The target is a sulfotransferase from Oscillatoriales.

Target sequence: MAKNKEVHILEVVLVPKEDCESLLDFKIDRPQAEAKLNSAEIEFSGWVLGKTLPAIAVEILQGEKIVKTISVSDSRPDVAKVYPDAPSASISGFKEIIDLGEFSGENELTVQAILRDDSIVTIGQVRFQTPESAQVSESPTVISSEKLERARADLERSRQFLEQVKADLAKYEVNP

Starting binder sequence: NLEELFDKYGGPNELTIKYKSAGISDSEFDNILKYLSEEEKKELKEKFEKNKKMMKELLKKYKKLEKKYKKLKKQ

Every verdict on binding here comes from a computed assessment of predicted structures, with nothing measured.

## Lysine at position 22

The first variant has lysine in place of the binder's Ala22, a second-helix residue whose backbone hydrogen-bonds to target Arg157. It is a poorer predicted binder, so the starting design remains the parent sequence. The backbone bond moves to target Ser158, and binder Glu14 loses its contacts with target Ile56 and Arg116. The longer side chain may be accommodated only by shifting the helix.

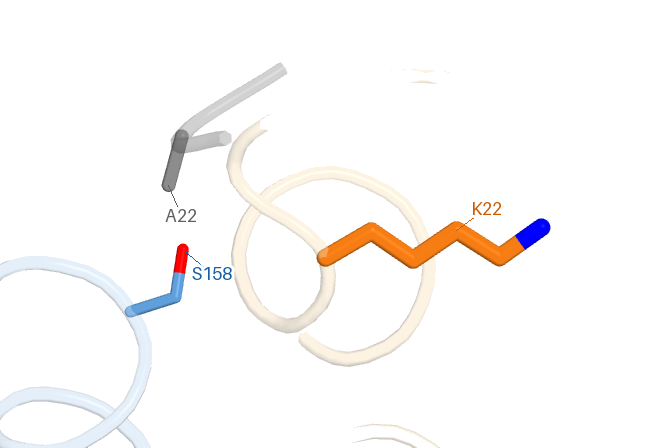
Lysine (orange) in place of binder Ala22 (gray), with target Ser158 (blue) and the old binder laid onto the new pose. In every panel, a dashed line is a polar contact in that particular model; a bond that most other predictions lack is treated as absent in the text.

## Alanine at position 20

Alanine goes in place of binder Lys20, which forms a salt bridge with target Glu59 and rests against Thr69. Predicted binding is essentially unchanged, and the swap is not kept. Ala20 makes no lasting contact, while binder Ile24 gains one with target Leu155. The salt bridge appears dispensable in this setting.

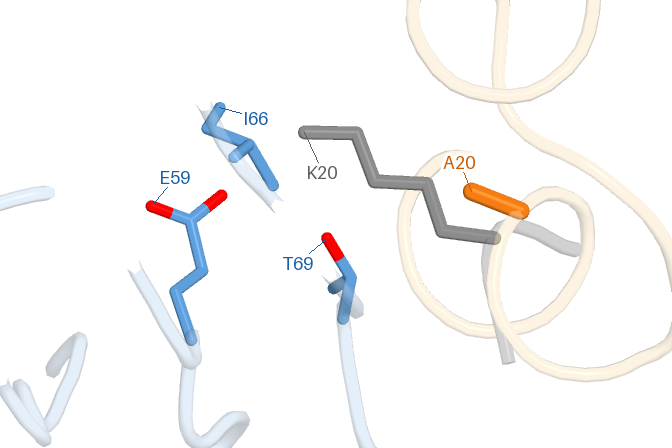
Alanine in place of binder Lys20, with target Glu59, Ile66 and Thr69.

## Positions 22, 51 and 62

The binder receives lysine in place of Ala22, glutamate in place of Asn51 and phenylalanine in place of Tyr62. Ala22 bonds through its backbone to target Arg157. In the fourth helix, Asn51 bonds to the backbone of target Leu155 and touches Arg159 and Leu162, while Tyr62 leans on target Leu169. This variant is a better predicted binder and becomes the parent sequence.

Glu51 lies along the same stretch of target helix and adds a hydrogen bond to Ser158, whose hydroxyl suits a carboxylate. Lys22 keeps the backbone bond and reaches target Phe161, whereas Phe62 only grazes Leu169. Since Lys22 alone is unfavorable, its companions probably supply the gain or change how it fits, but their shares cannot be separated.

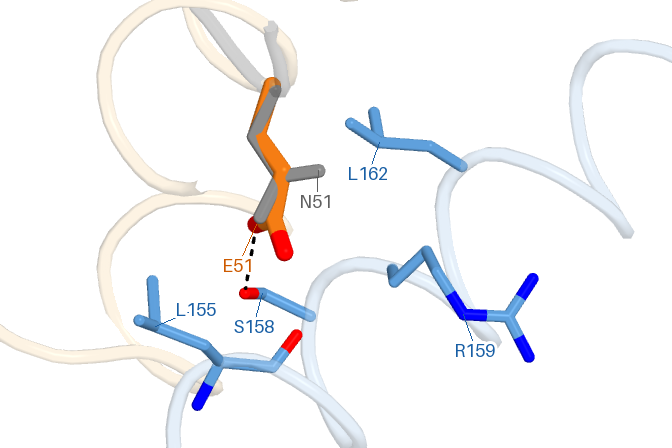
Glutamate in place of binder Asn51, with target Leu155, Ser158, Arg159 and Leu162.

## Tyrosine at position 14

Tyrosine stands in place of binder Glu14, which touches target Ile56 and forms a salt bridge with Arg116. The swap is predicted to impair binding and is dropped. Tyr14 still meets Ile56 but no longer engages Arg116, suggesting that a neutral ring cannot make up for the lost charge pairing.

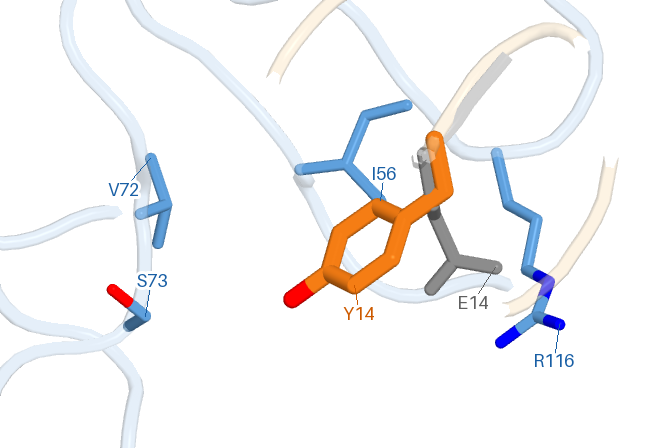
Tyrosine in place of binder Glu14, with target Ile56, Val72, Ser73 and Arg116.

## Positions 13, 19 and 23

This binder has aspartate in place of Asn13, phenylalanine in place of Tyr19 and alanine in place of Gly23. Asn13 bonds to the backbone of target Arg116 and touches Asp118. Tyr19 contacts target Ser158, Phe161 and Leu162, and the loop residue Gly23 skims target Lys68, Asp154 and Ser158. The result is a far poorer predicted binder, and the parent sequence stays.

Asp13 loses the hydrogen bond and sets a negative charge beside Asp118, a plausible source of repulsion. Phe19 exchanges Ser158 for target Val165, and Ala23 only brushes Ser158. Losing glycine's flexibility could also matter, so no single swap can be blamed.

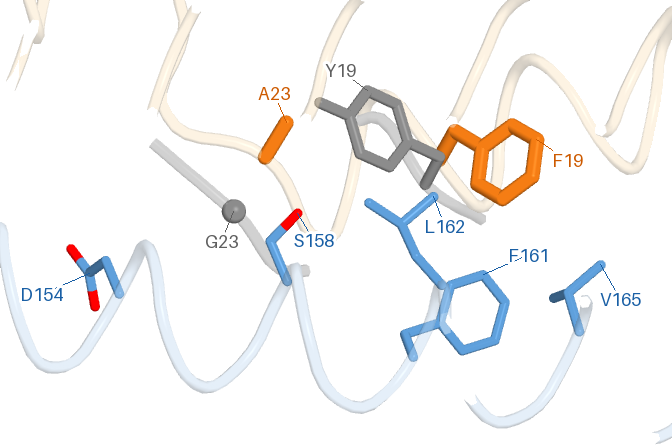
Phenylalanine and alanine in place of binder Tyr19 and Gly23, with target Asp154, Ser158, Phe161, Leu162 and Val165.

## Positions 35, 43 and 65

The binder takes threonine in place of Tyr35, tyrosine in place of Glu43 and tryptophan in place of Leu65. Tyr35 hydrogen-bonds to target Glu102 and lies against Ile143, Ser144 and Lys147. Glu43 pairs with target Arg152, and Leu65 touches target Tyr172. Together the swaps are predicted to impair binding, and none is retained.

Thr35 keeps only a backbone bond to Ser144, and Tyr43 touches Arg152 without a salt bridge. Trp65 spans target Tyr172 and Glu173, but that added surface apparently fails to repay the losses.

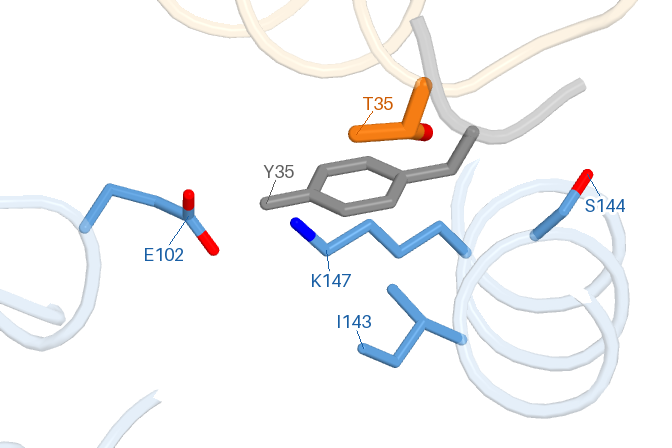
Threonine in place of binder Tyr35, with target Glu102, Ile143, Ser144 and Lys147.

## Valine at position 2

In the binder's first helix, valine goes in place of Leu2, which rests on target Tyr172. Predicted binding holds level, and the parent sequence is unchanged. Val2 reaches the same ring, so a shorter hydrophobic side chain seems sufficient.

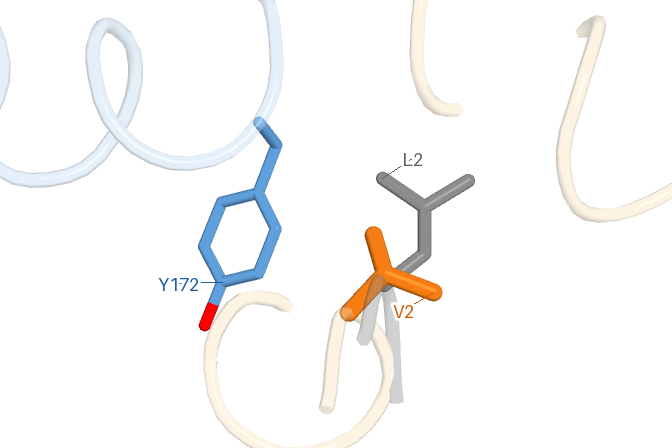
Valine in place of binder Leu2, with target Tyr172.

## Tryptophan at position 15

This variant carries tryptophan in place of binder Leu15, a neighbor of target Phe161 and Val165. It is a comparable predicted binder and is set aside. Trp15 keeps those partners and adds target Leu162, while binder Glu51 loses its contact with that leucine. The large ring may simply redistribute the packing.

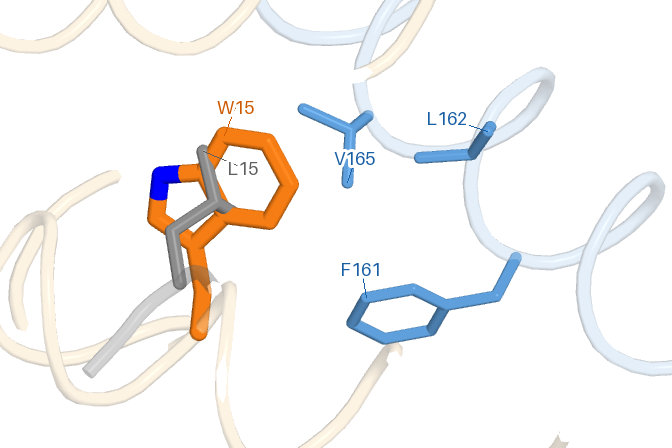
Tryptophan in place of binder Leu15, with target Phe161, Leu162 and Val165.

## Methionine at position 22

Methionine goes in place of binder Lys22, which touches target Phe161 and bonds through its backbone to Arg157. The swap is predicted to improve binding and enters the parent sequence. Met22 has the same partners, so the contacts alone do not explain the gain. A flexible, uncharged chain may suit the aromatic ring better, avoiding the cost of partly shielding lysine's charge from water.

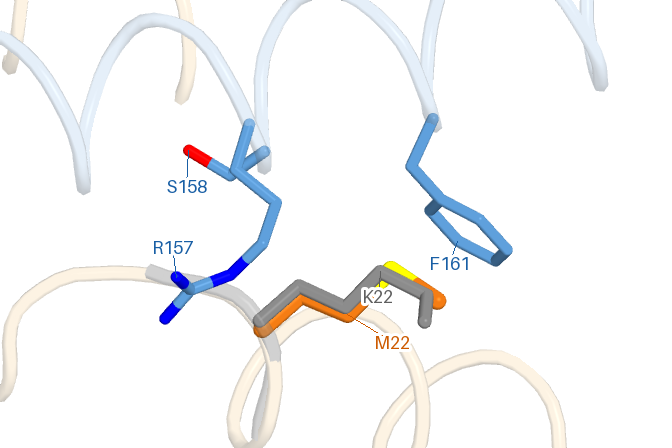
Methionine in place of binder Lys22, with target Arg157, Ser158 and Phe161.

## Positions 22, 51 and 54

The binder now has lysine in place of Met22, and isoleucine in place of both Glu51 and Met54. Met22 meets target Arg157 and Phe161. Glu51 bonds to target Ser158 amid Leu155, Arg159 and Leu162, and Met54 stretches across target Leu162, Glu163 and Lys166. The combination is predicted to impair binding greatly and is discarded.

Lys22 keeps methionine's contacts but undoes the preceding improvement. Ile51 loses the hydrogen bond and its contact with Leu162, while Ile54 reaches only Leu162. Isoleucine branches close to the backbone and probably lacks the reach useful at these sites, though neither isoleucine is tested alone.

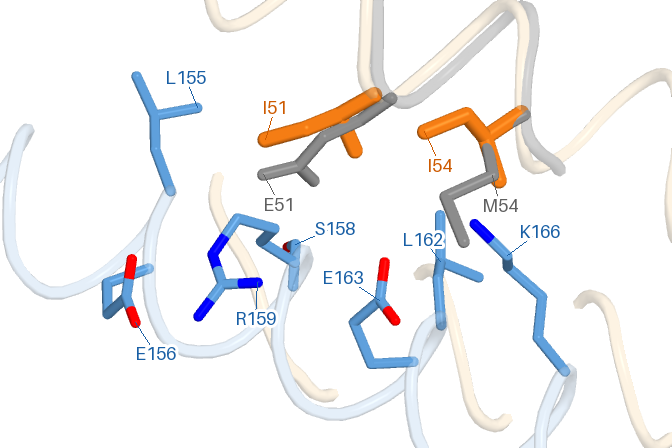
Isoleucine in place of binder Glu51 and Met54, with target residues including Ser158, Leu162, Glu163 and Lys166.

## Isoleucine at position 13

Isoleucine stands in place of binder Asn13, which bonds to the backbone of target Arg116 and touches Asp118. Little changes in predicted binding, and asparagine stays. Ile13 gives up the hydrogen bond but lies against target Ile56 as well as Asp118, so hydrophobic contact may compensate.

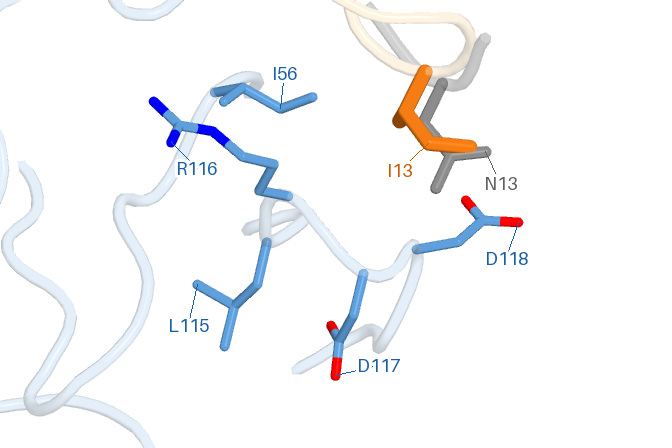
Isoleucine in place of binder Asn13, with target Ile56 and Leu115 through Asp118.

## Phenylalanine at position 19

Here the only swap is phenylalanine in place of binder Tyr19, whose side chain meets target Ser158, Phe161 and Leu162. The variant is a similar predicted binder and is not adopted. Phe19 preserves these contacts, implying that the ring matters more than the hydroxyl. The earlier setback involving Phe19 therefore more likely stems from Asp13, Ala23 or the combination, although the parent sequence has since changed.

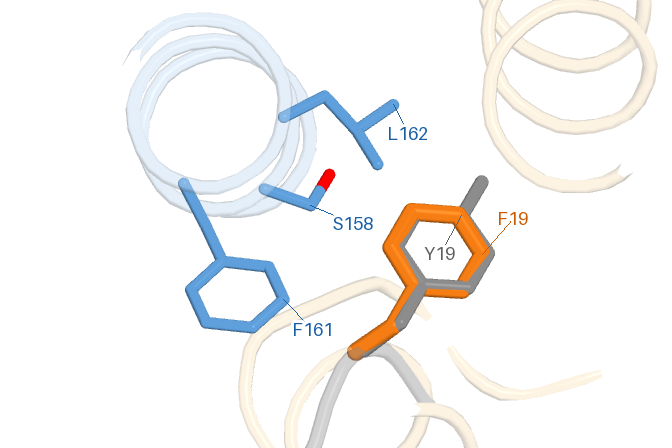
Phenylalanine in place of binder Tyr19, with target Ser158, Phe161 and Leu162.

## Methionine at position 47

The binder takes methionine in place of Lys47, whose positive charge sits near that of target Arg152. Predicted binding stays about the same, and lysine is retained. Met47 removes the like-charge pairing and touches target Leu155. Perhaps water and the nearby binder Glu43 already soften the repulsion, leaving little to gain.

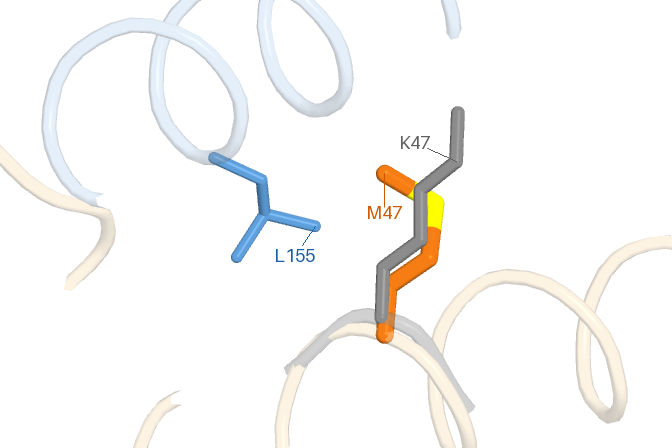
Methionine in place of binder Lys47, with target Leu155.

## Positions 13, 14 and 51

This binder has tyrosine in place of Asn13, and glutamine in place of both Glu14 and Glu51. Asn13 and Glu14 hold target Arg116 by a hydrogen bond and a salt bridge, respectively, while Glu51 bonds to target Ser158. It is a much poorer predicted binder, so the parent sequence stands.

Tyr13 lies against target Ile56, Ile114 and Asp118, and Gln14 touches Ile56, but neither holds Arg116. Binder Ile17 also loses contact with Ile56. Gln51 keeps the Ser158 bond and adds one to the backbone of target Leu155. The disruption around Arg116 is thus the likelier cause, though the lost charge at position 51 may contribute.

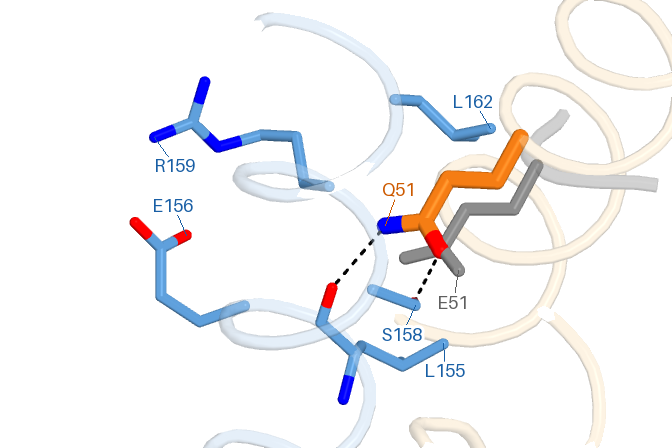
Glutamine in place of binder Glu51, with target Leu155, Glu156, Ser158, Arg159 and Leu162.

## Serine at position 20

Serine goes in place of binder Lys20, the partner of target Glu59 and Thr69. This swap is predicted to impair binding severely and is rejected. Ser20 still touches Thr69 but makes no salt bridge. Binder Ile17 loses Thr69, and binder Asn13 shifts its hydrogen bond from target Arg116 to Asp118.

Alanine removes the same salt bridge without penalty in the starting design, so that loss alone is an insufficient explanation. Serine's weaker preference for helices may unsettle this segment, or the present parent sequence may depend more on lysine.

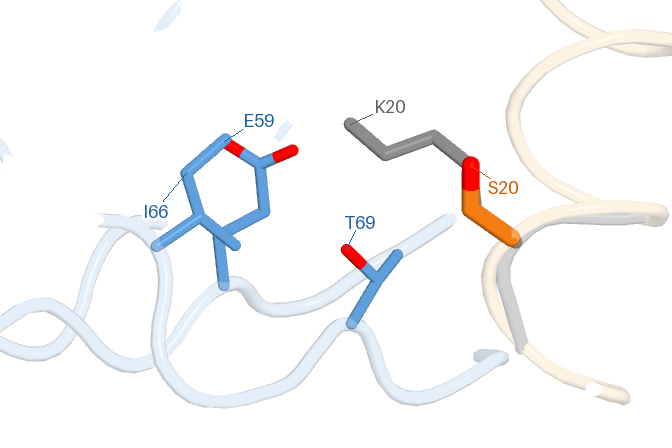
Serine in place of binder Lys20, with target Glu59, Ile66 and Thr69.

## Leucine at position 40

Leucine stands in place of binder Glu40, a fourth-helix residue resting on target Leu148. The effect on predicted binding is negligible, and the swap is left out. Leu40 only skims target Leu148 and Arg152. Binder Ile32 gains contact with target Ala151, while binder Lys34 and Tyr35 release target Glu102, changes that may roughly cancel.

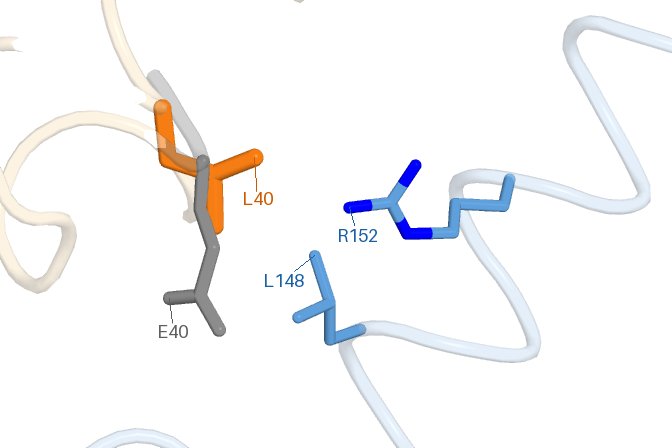
Leucine in place of binder Glu40, with target Leu148 and Arg152.

## What the predictions favor

The best design has methionine in place of Ala22, glutamate in place of Asn51 and phenylalanine in place of Tyr62. It is a far better predicted binder than the start, with a confidently modelled interface.

Final binder sequence: NLEELFDKYGGPNELTIKYKSMGISDSEFDNILKYLSEEEKKELKEKFEKEKKMMKELLKKFKKLEKKYKKLKKQ

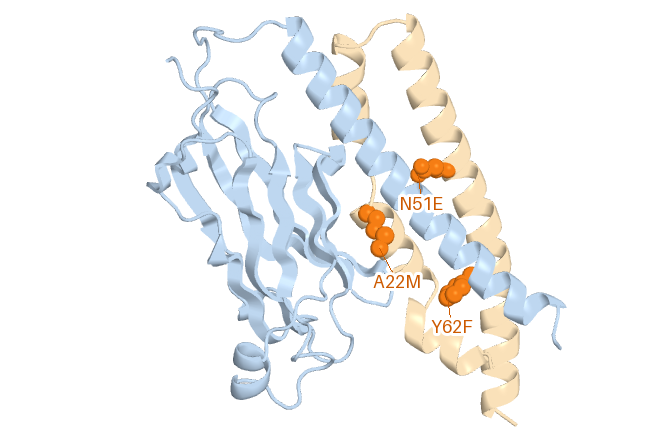
The whole final complex, with the target pale blue, the binder pale orange and side chains that differ from the start as orange spheres.

The predictions favor hydrophobic cover along the target helix from Leu148 to Tyr172. Binder Tyr9, Leu15, Tyr19, Met22, Met54 and Leu58 surround its central Phe161, Leu162 and Val165. On the binder, methionine does better than lysine at position 22, and either tyrosine or phenylalanine serves at 19. Extra bulk at 15, or added hydrophobicity at 40 or 47, brings no clear benefit.

Around this core, the favored designs offer matched polar partners: binder Glu14 for target Arg116 and, on evidence from combined swaps, binder Glu51 for target Ser158, binder Glu43 for target Arg152 and binder Tyr35 for the target surface near Lys147. The predictions argue against losing the acid at binder position 14 or placing serine at 20. Less certainly, they also disfavor an acid at 13 beside target Asp118, and side chains that branch near the backbone at 35, 51 and 54.